# Shaping a minibinder for a Streptomyces universal stress protein

The target is a universal stress protein from Streptomyces: MTENATAPRPVIVAGVDGSPTSREALRWAAEEARLRAATLRVVCGWEWSSPFNLIGPALEYAAPDADTPSMEELTRARAEELIGETLGEEPGVPVEVRVVQGPATRVLVDASEGATLLVVGTRGHSGIKGAVLGSVSRHVTQHARCNVVVVRDSRDLAAGE

The starting binder is: SKKEKIKSILFKLLDLVQNFDEVGDEEFKKKVIEYFKEAYNLLKSKKEQIKIAQEFLDEVDDDSAQEAFQLALYFEVFAAKQ

Co-folded model of the target and the binder:
Amino acid sequence: MTENATAPRPVIVAGVDGSPTSREALRWAAEEARLRAATLRVVCGWEWSSPFNLIGPALEYAAPDADTPSMEELTRARAEELIGETLGEEPGVPVEVRVVQGPATRVLVDASEGATLLVVGTRGHSGIKGAVLGSVSRHVTQHARCNVVVVRDSRDLAAGE
Amino acid sequence: SKKEKIKSILFKLLDLVQNFDEVGDEEFKKKVIEYFKEAYNLLKSKKEQIKIAQEFLDEVDDDSAQEAFQLALYFEVFAAKQ
Repeated sequence: MTENATAPRPVIVAGVDGSPTSREALRWAAEEARLRAATLRVVCGWEWSSPFNLIGPALEYAAPDADTPSMEELTRARAEELIGETLGEEPGVPVEVRVVQGPATRVLVDASEGATLLVVGTRGHSGIKGAVLGSVSRHVTQHARCNVVVVRDSRDLAAGE
Repeated sequence: SKKEKIKSILFKLLDLVQNFDEVGDEEFKKKVIEYFKEAYNLLKSKKEQIKIAQEFLDEVDDDSAQEAFQLALYFEVFAAKQ
């Protein structure tokens, strides 16, 4: 028999940018996906802007021996490296990588459509007097199209602060 | 230390990107390559590069994280071409 008789797998979205809190969020999302038999969708955004359009050509001029990968290719490769470093070779759930052009706030809100959960870290910047939530996590908690899980920095949990 | 110098260069690159309108195309391209060369000449290994890039990303604010991430990726490409 085919799998047509079963409900579609839920999707848990994790936003990553390489920060420690985003890696903690990725670990949490993978465990939750395993418990729910969900697909883990890792979303990584990049922006195409004038300054970055110039770096590729400058690299080709300065070091002409090899092609410069596209920003999409670079972002995907780095996201896959972070997944391997964070979750290992056998994450125990299906993993999909989505590389999307655009600011992180828009990319994550769009990715939340149809998802069961959107998982993000508390902040991308540590500070003694800083806000509890960074601007990206604050925006997605206000605008996401599914339930949002904000994963606390483990150092904050240990300190009770 | 050499690690702190490399991070300082990455923050200068981030500032250069965020203030691109003040420098123009040719100066921007020249400075980016100069900064990449300076940072690369201080590196001892690829492991150190990855570690320093992670520390840089941890220290940037949330609003700069995406730009910082892209800079780290291009620095990795520059280093690989050397």

All structures here are predicted, and every binding outcome is computed from them rather than measured.

## Helices 2 to 4, around target F52 and R78

Carrying I50→R/A72→V, the binder is predicted to attach more firmly than the starting design. On helix 3, I50 only grazes target E81, whereas arginine packs against it and forms a salt bridge. V72 makes marginal contact with target R78, and binder Q66, Q70 and Y74 gain hydrogen bonds. The charge pair is a plausible cause, though the mutations are not tested separately. This candidate becomes the parent, the design on which further mutations are made.

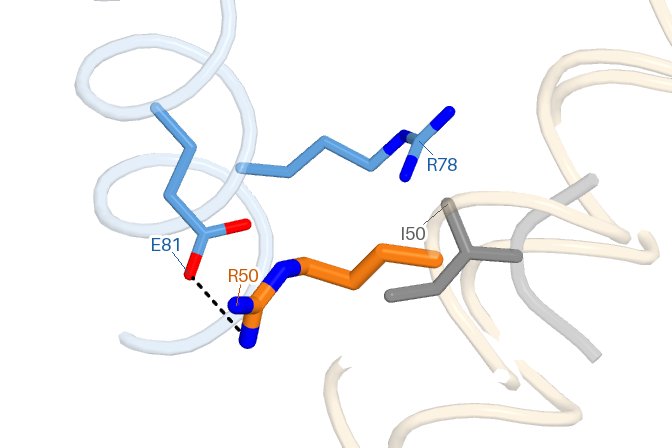
I50→R beside target R78 and E81, with the old side chain gray, the new one orange and target residues blue. Here and below, any dashes link polar atoms that lie close in one sampled model; some don't hold up in repeat predictions, and the text doesn't count them.

Versus the parent, F28→W is predicted to bind worse and is dropped. Either ring on helix 2 rests on target P51, L54 and I55, but binder D25 loses its contact with target L54 while binder F20 gains one. The larger indole reaches no new partner and may disturb its neighbours.

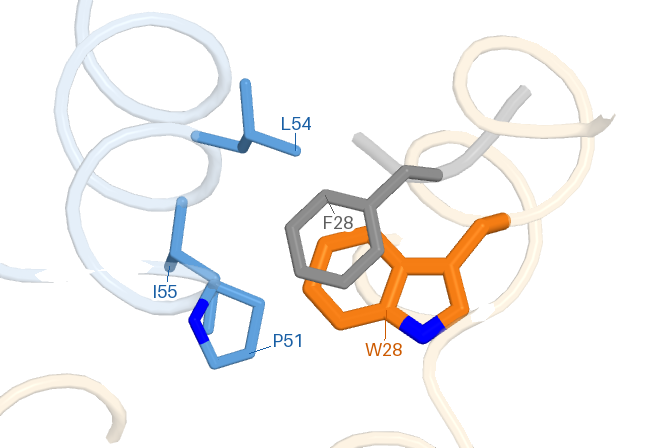
F28→W with target P51, L54 and I55.

Following Q70→M, the modelled complex shows impaired binding, so Q70 stays. From helix 4, glutamine hydrogen-bonds to the target backbone at G45 and E47. Methionine still touches target W46 and F52 and adds M71, but lacks the amide, suggesting that packing cannot replace those bonds.

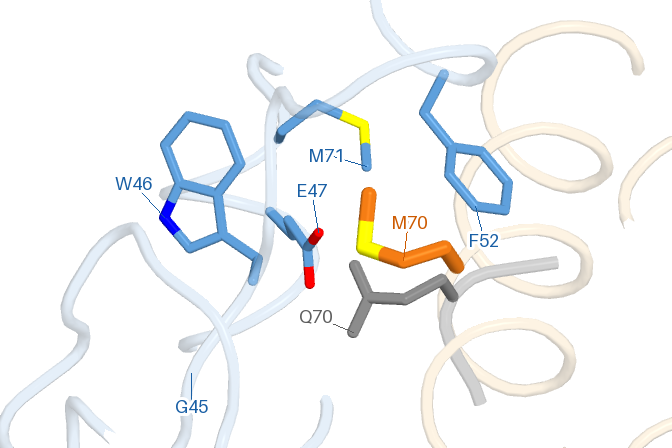
Q70→M with target G45, W46, E47, F52 and M71.

For E67→Q, the model indicates improved binding, and the candidate becomes the parent. Glutamate hardly reaches target F52, while glutamine settles against it, probably because a neutral amide is easier to bury beside a nonpolar ring. Nearby hydrogen bonds also rearrange, including a new one from binder D63 to target S135.

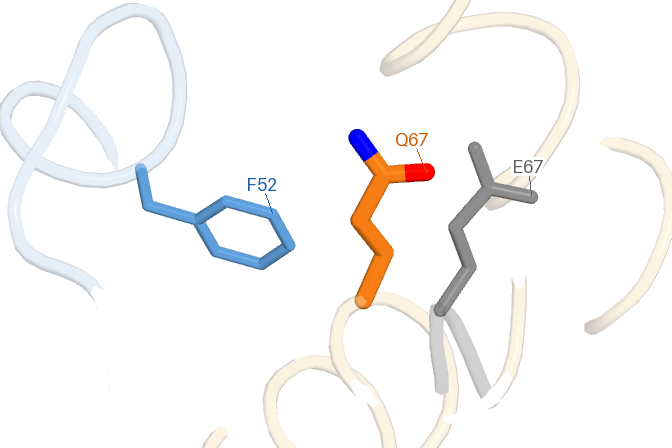
E67→Q beside target F52.

## The nonpolar surface at target L59

With I33→L, the binder is expected to attach about as firmly as before, and the parent is retained. Leucine keeps target A58 and trades L59 for A62, apparently an even exchange of nonpolar contacts on helix 2.

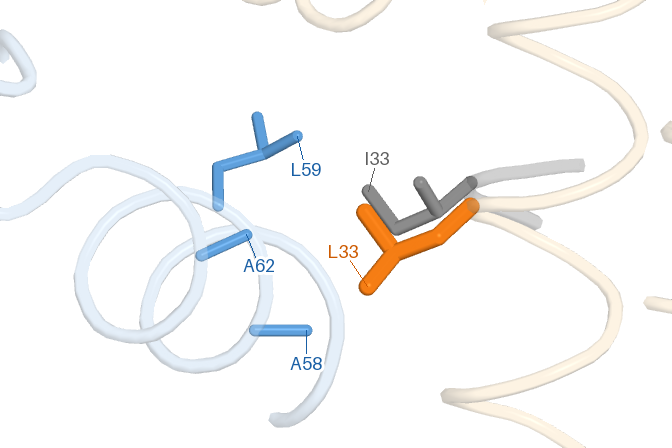
I33→L with target A58, L59 and A62.

Against the parent, K44→D/V77→P binds far worse in the prediction and is discarded. Binder position 44 lies in a loop with no lasting target contact either way. V77 fits against target L59, P69 and L74, of which proline keeps only L74. Proline also lacks the backbone NH that helix 4 uses for hydrogen bonding, making it the likelier cause, though the pairing leaves this unproven.

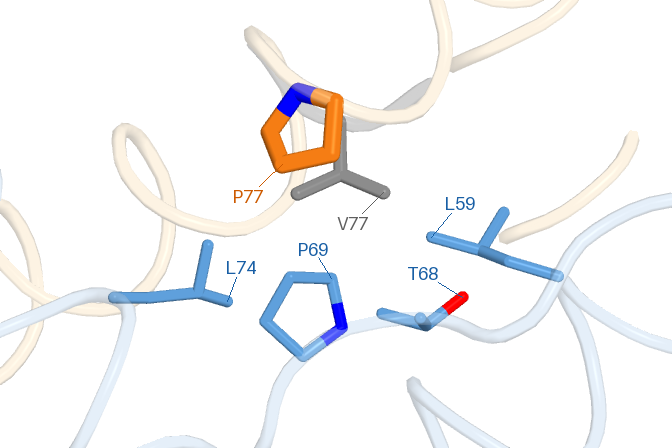
V77→P with target L59, P69 and L74.

## Polar and aromatic positions across the binding face

After Q54→D, the complex shows improved predicted binding, and this mutation is carried forward. On helix 3, glutamine merely brushes target P20, R23 and R78. Aspartate forms a salt bridge with target R23, so a negative charge seems to suit this arginine-rich patch.

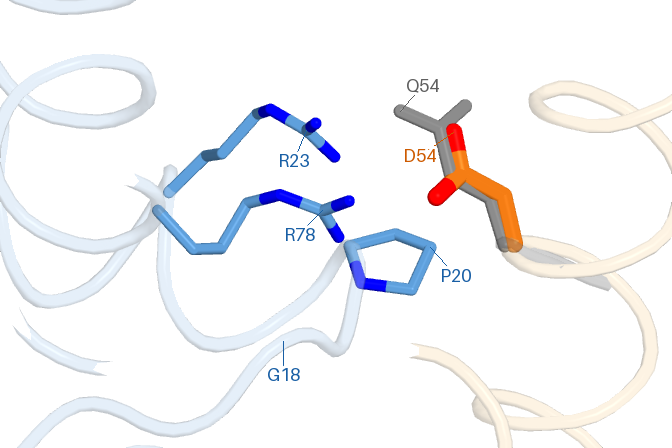
Q54→D with target P20, R23 and R78.

The computed result for Y74→F is impaired binding, so tyrosine stays. On helix 4, Y74 lies among target F52, I55, G56, L59, M71 and L74. Phenylalanine gains target W48 but loses G56 and L74. The hydroxyl may extend the ring's reach or help position it.

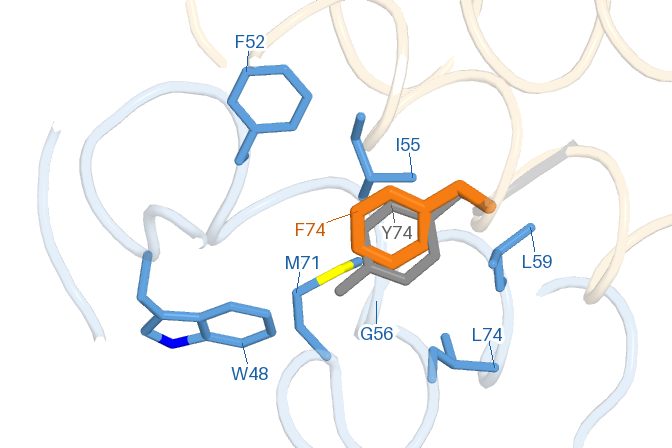
Y74→F among target W48, F52, I55, G56, L59, M71 and L74.

Carrying R50→W/D62→N, the binder is expected to attach less firmly, and neither mutation is kept. Tryptophan still lies against target R78 but cannot make the parent's salt bridges to target E81 and E85. On helix 4, asparagine gives up a salt bridge to target R123 and hydrogen bonds to the target backbone at S135 and V136. Either loss of charge could be responsible.

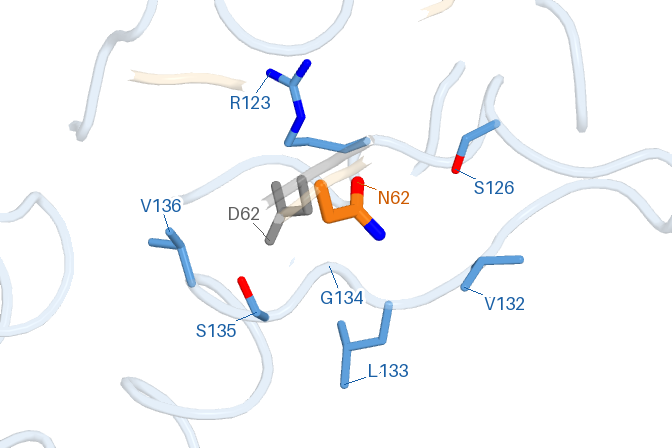
D62→N with target R123, G134, S135 and V136.

Compared with the parent, R50→K is modelled to bind worse, so arginine remains. Lysine preserves the salt bridges to target E81 and E85 and avoids the nearby positive charges of R23 and R78. However, it no longer packs against target R78, and binder Y74 loses target L74. Arginine's flat guanidinium group may therefore offer useful packing as well as charge.

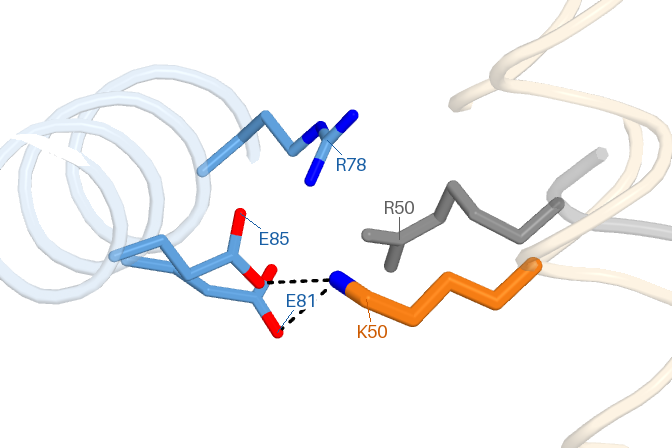
R50→K with target R78, E81 and E85.

Following F36→Q, predicted binding is severely impaired, and the parent stands. Both side chains touch target L59 from helix 2, although binder I33 loses its contact with that leucine. The contact changes hardly explain so large a drop. A polar amide may simply cover this nonpolar surface poorly, or support the binder's fold less well.

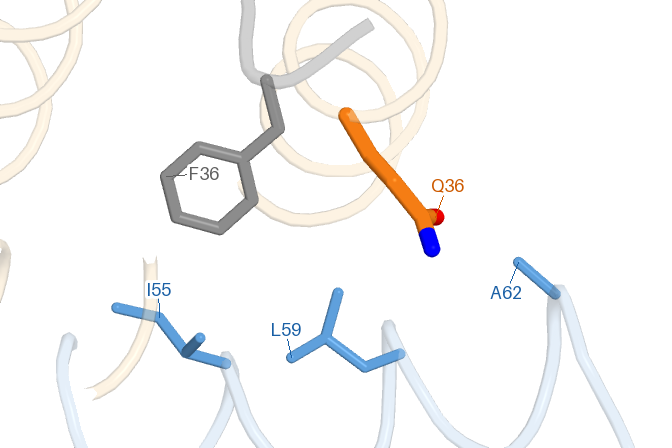
F36→Q with target I55, L59 and A62.

## Around target R123 and R23

The model reports impaired binding for F20→I/D62→V, which is set aside. On helix 1, isoleucine touches target P51 just as phenylalanine does. V62 stays against target R123 and G134 but forfeits aspartate's salt bridge and its hydrogen bonds to the target backbone. This echoes D62→N and points toward position 62, although neither candidate changes it alone.

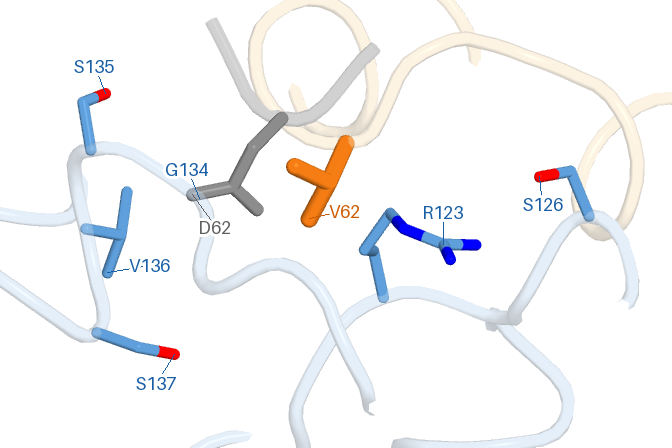
D62→V with target R123, G134, S135 and V136.

Bearing E59→Q, the binder is predicted to hold the target about equally well, and the parent is unchanged. Glutamate on helix 3 has no stable target partner and glutamine only skims target R123, so there seems little to gain or lose.

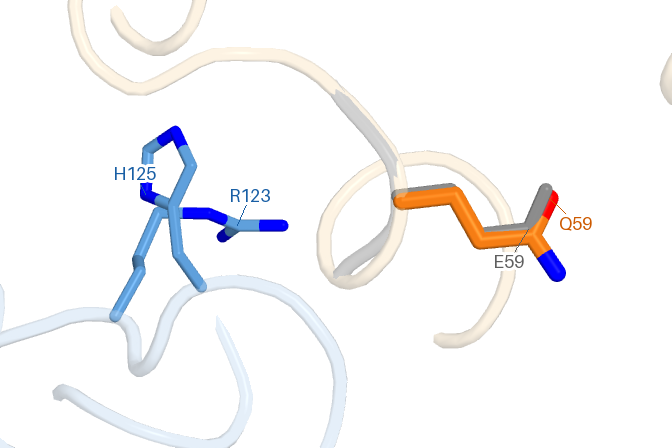
E59→Q near target R123 and H125.

Relative to the parent, D54→A is computed to bind worse and is rejected. Alanine loses the salt bridge to target R23 and scarcely reaches P20, while binder R50 loses its bridge to target E85. With both glutamine and alanine ranking below aspartate, the negative charge is probably what matters here.

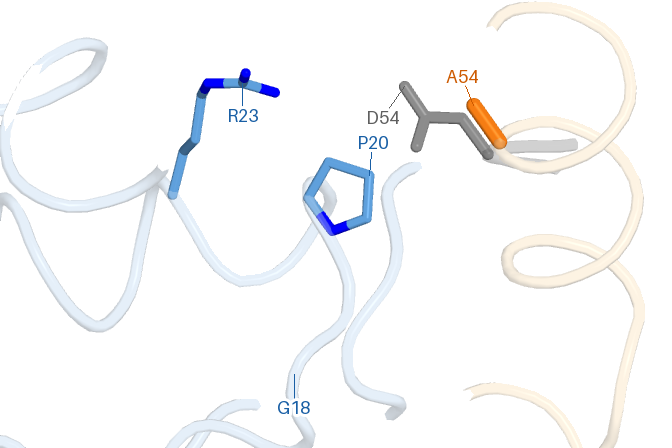
D54→A with target G18, P20 and R23.

After D58→G, the modelled complex shows essentially unchanged binding, so the parent keeps D58. This helix 3 aspartate rests on target P20 and pairs with R155, but also lies near the negative charge of target D153. Glycine leaves only faint contacts, removing attraction and repulsion together, and the effects may cancel.

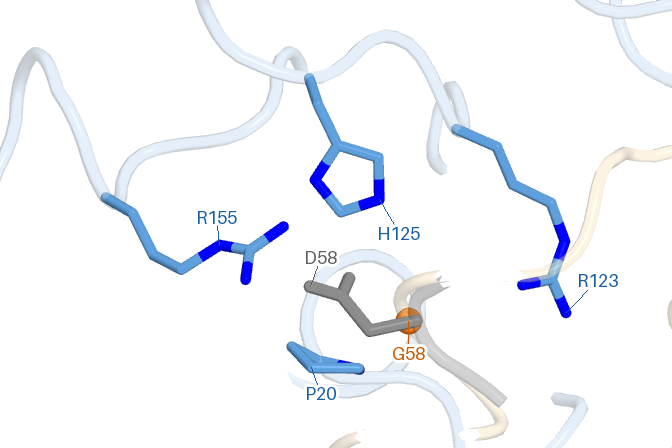
D58→G with target P20, R123 and R155.

## Along target G45 to L59

The prediction for Q66→Y/V77→I is impaired binding, and the pair is not kept. On helix 4, Q66 hydrogen-bonds to the target backbone at G45, G102 and A104. Tyrosine packs more widely and bonds to target W46 and G102, but loses the bonds to G45 and A104. Isoleucine exchanges target P69 for M71, and binder I33 loses target L59 and A62. Added bulk at either site could be unsettling the fit.

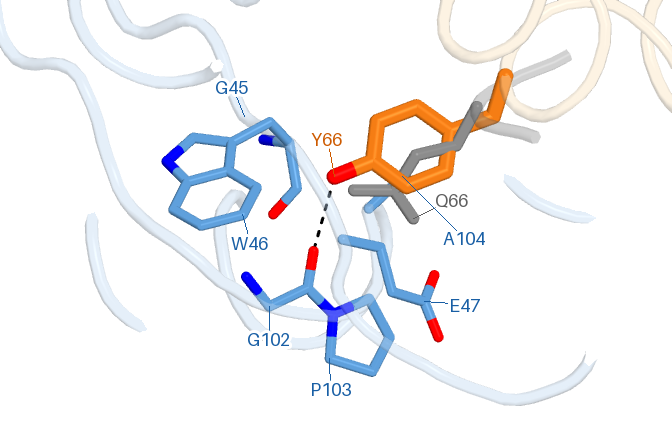
Q66→Y with target G45, W46, E47, G102, P103 and A104.

Carrying R50→K/Q66→M, the binder is expected to attach less firmly, leaving the parent in place. Lysine again loses the packing against target R78. Methionine spreads over target G45 to E47 as well as P103 and A104, but makes none of glutamine's hydrogen bonds. Because R50→K is unfavorable alone, methionine's own effect remains uncertain.

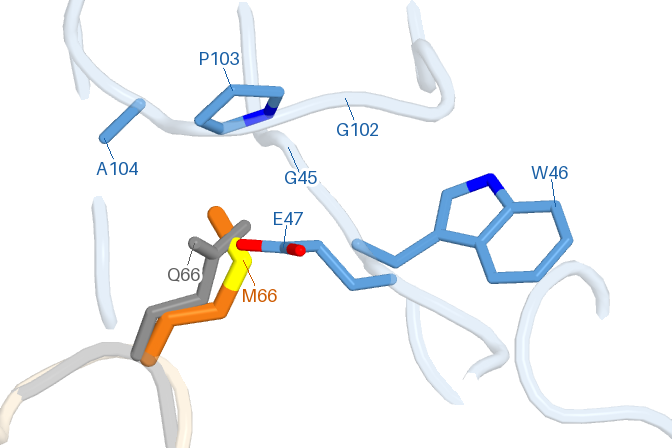
Q66→M with target G45, W46, E47, G102, P103 and A104.

Versus the parent, F28→E is predicted to bind far worse and is discarded. Phenylalanine covers target P51, L54 and I55, while glutamate keeps only L54 and brings a charge to a nonpolar patch. Together with the milder loss for tryptophan, this suggests that the site needs a hydrophobic side chain and is also sensitive to its size.

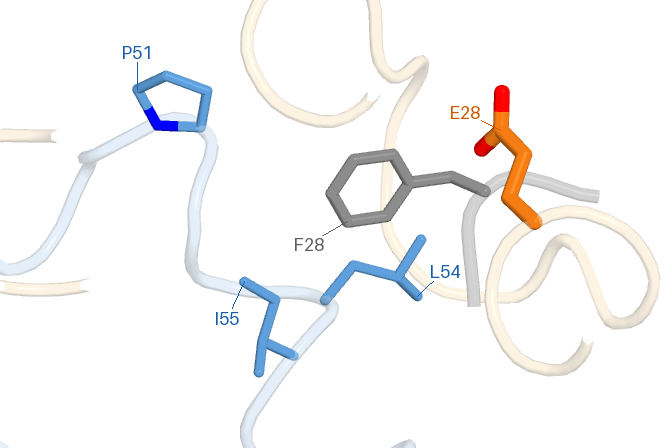
F28→E with target P51, L54 and I55.

## The whole interface

The best design combines I50→R/Q54→D/E67→Q/A72→V. It is predicted to bind far better than the starting binder, and its interface is modelled with confidence.

Its sequence is: SKKEKIKSILFKLLDLVQNFDEVGDEEFKKKVIEYFKEAYNLLKSKKEQRKIADEFLDEVDDDSAQQAFQLVLYFEVFAAKQ

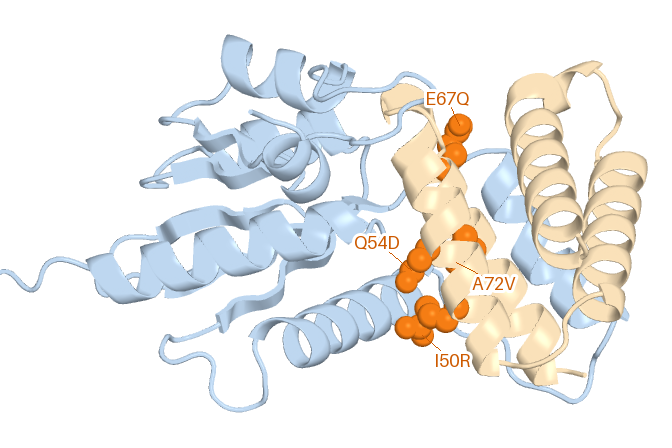
The final complex, with the target pale blue, the binder pale orange and side chains that differ from the start as orange spheres.

The predictions favor a hydrophobic face over target P51, F52, L54, I55 and L59. Binder F28, F36 and Y74 each outperform the replacements tried, with V77 packing alongside and position 33 accepting isoleucine or leucine. Beside target F52, neutral glutamine is preferred to glutamate at binder position 67. Binder Q70, and less certainly Q66, supplies an amide for the target's backbone.

Elsewhere, the predictions favor matched charges: binder R50 against target E81 and E85, binder D54 against target R23, and probably binder D62 against target R123. Binder positions 58 and 59 tolerate the neutral replacements tried. The changes to avoid most are a charged or polar residue in place of F28 or F36 and, by inference, proline within helix 4. Even the conservative swaps F28→W, Y74→F and R50→K weaken predicted binding.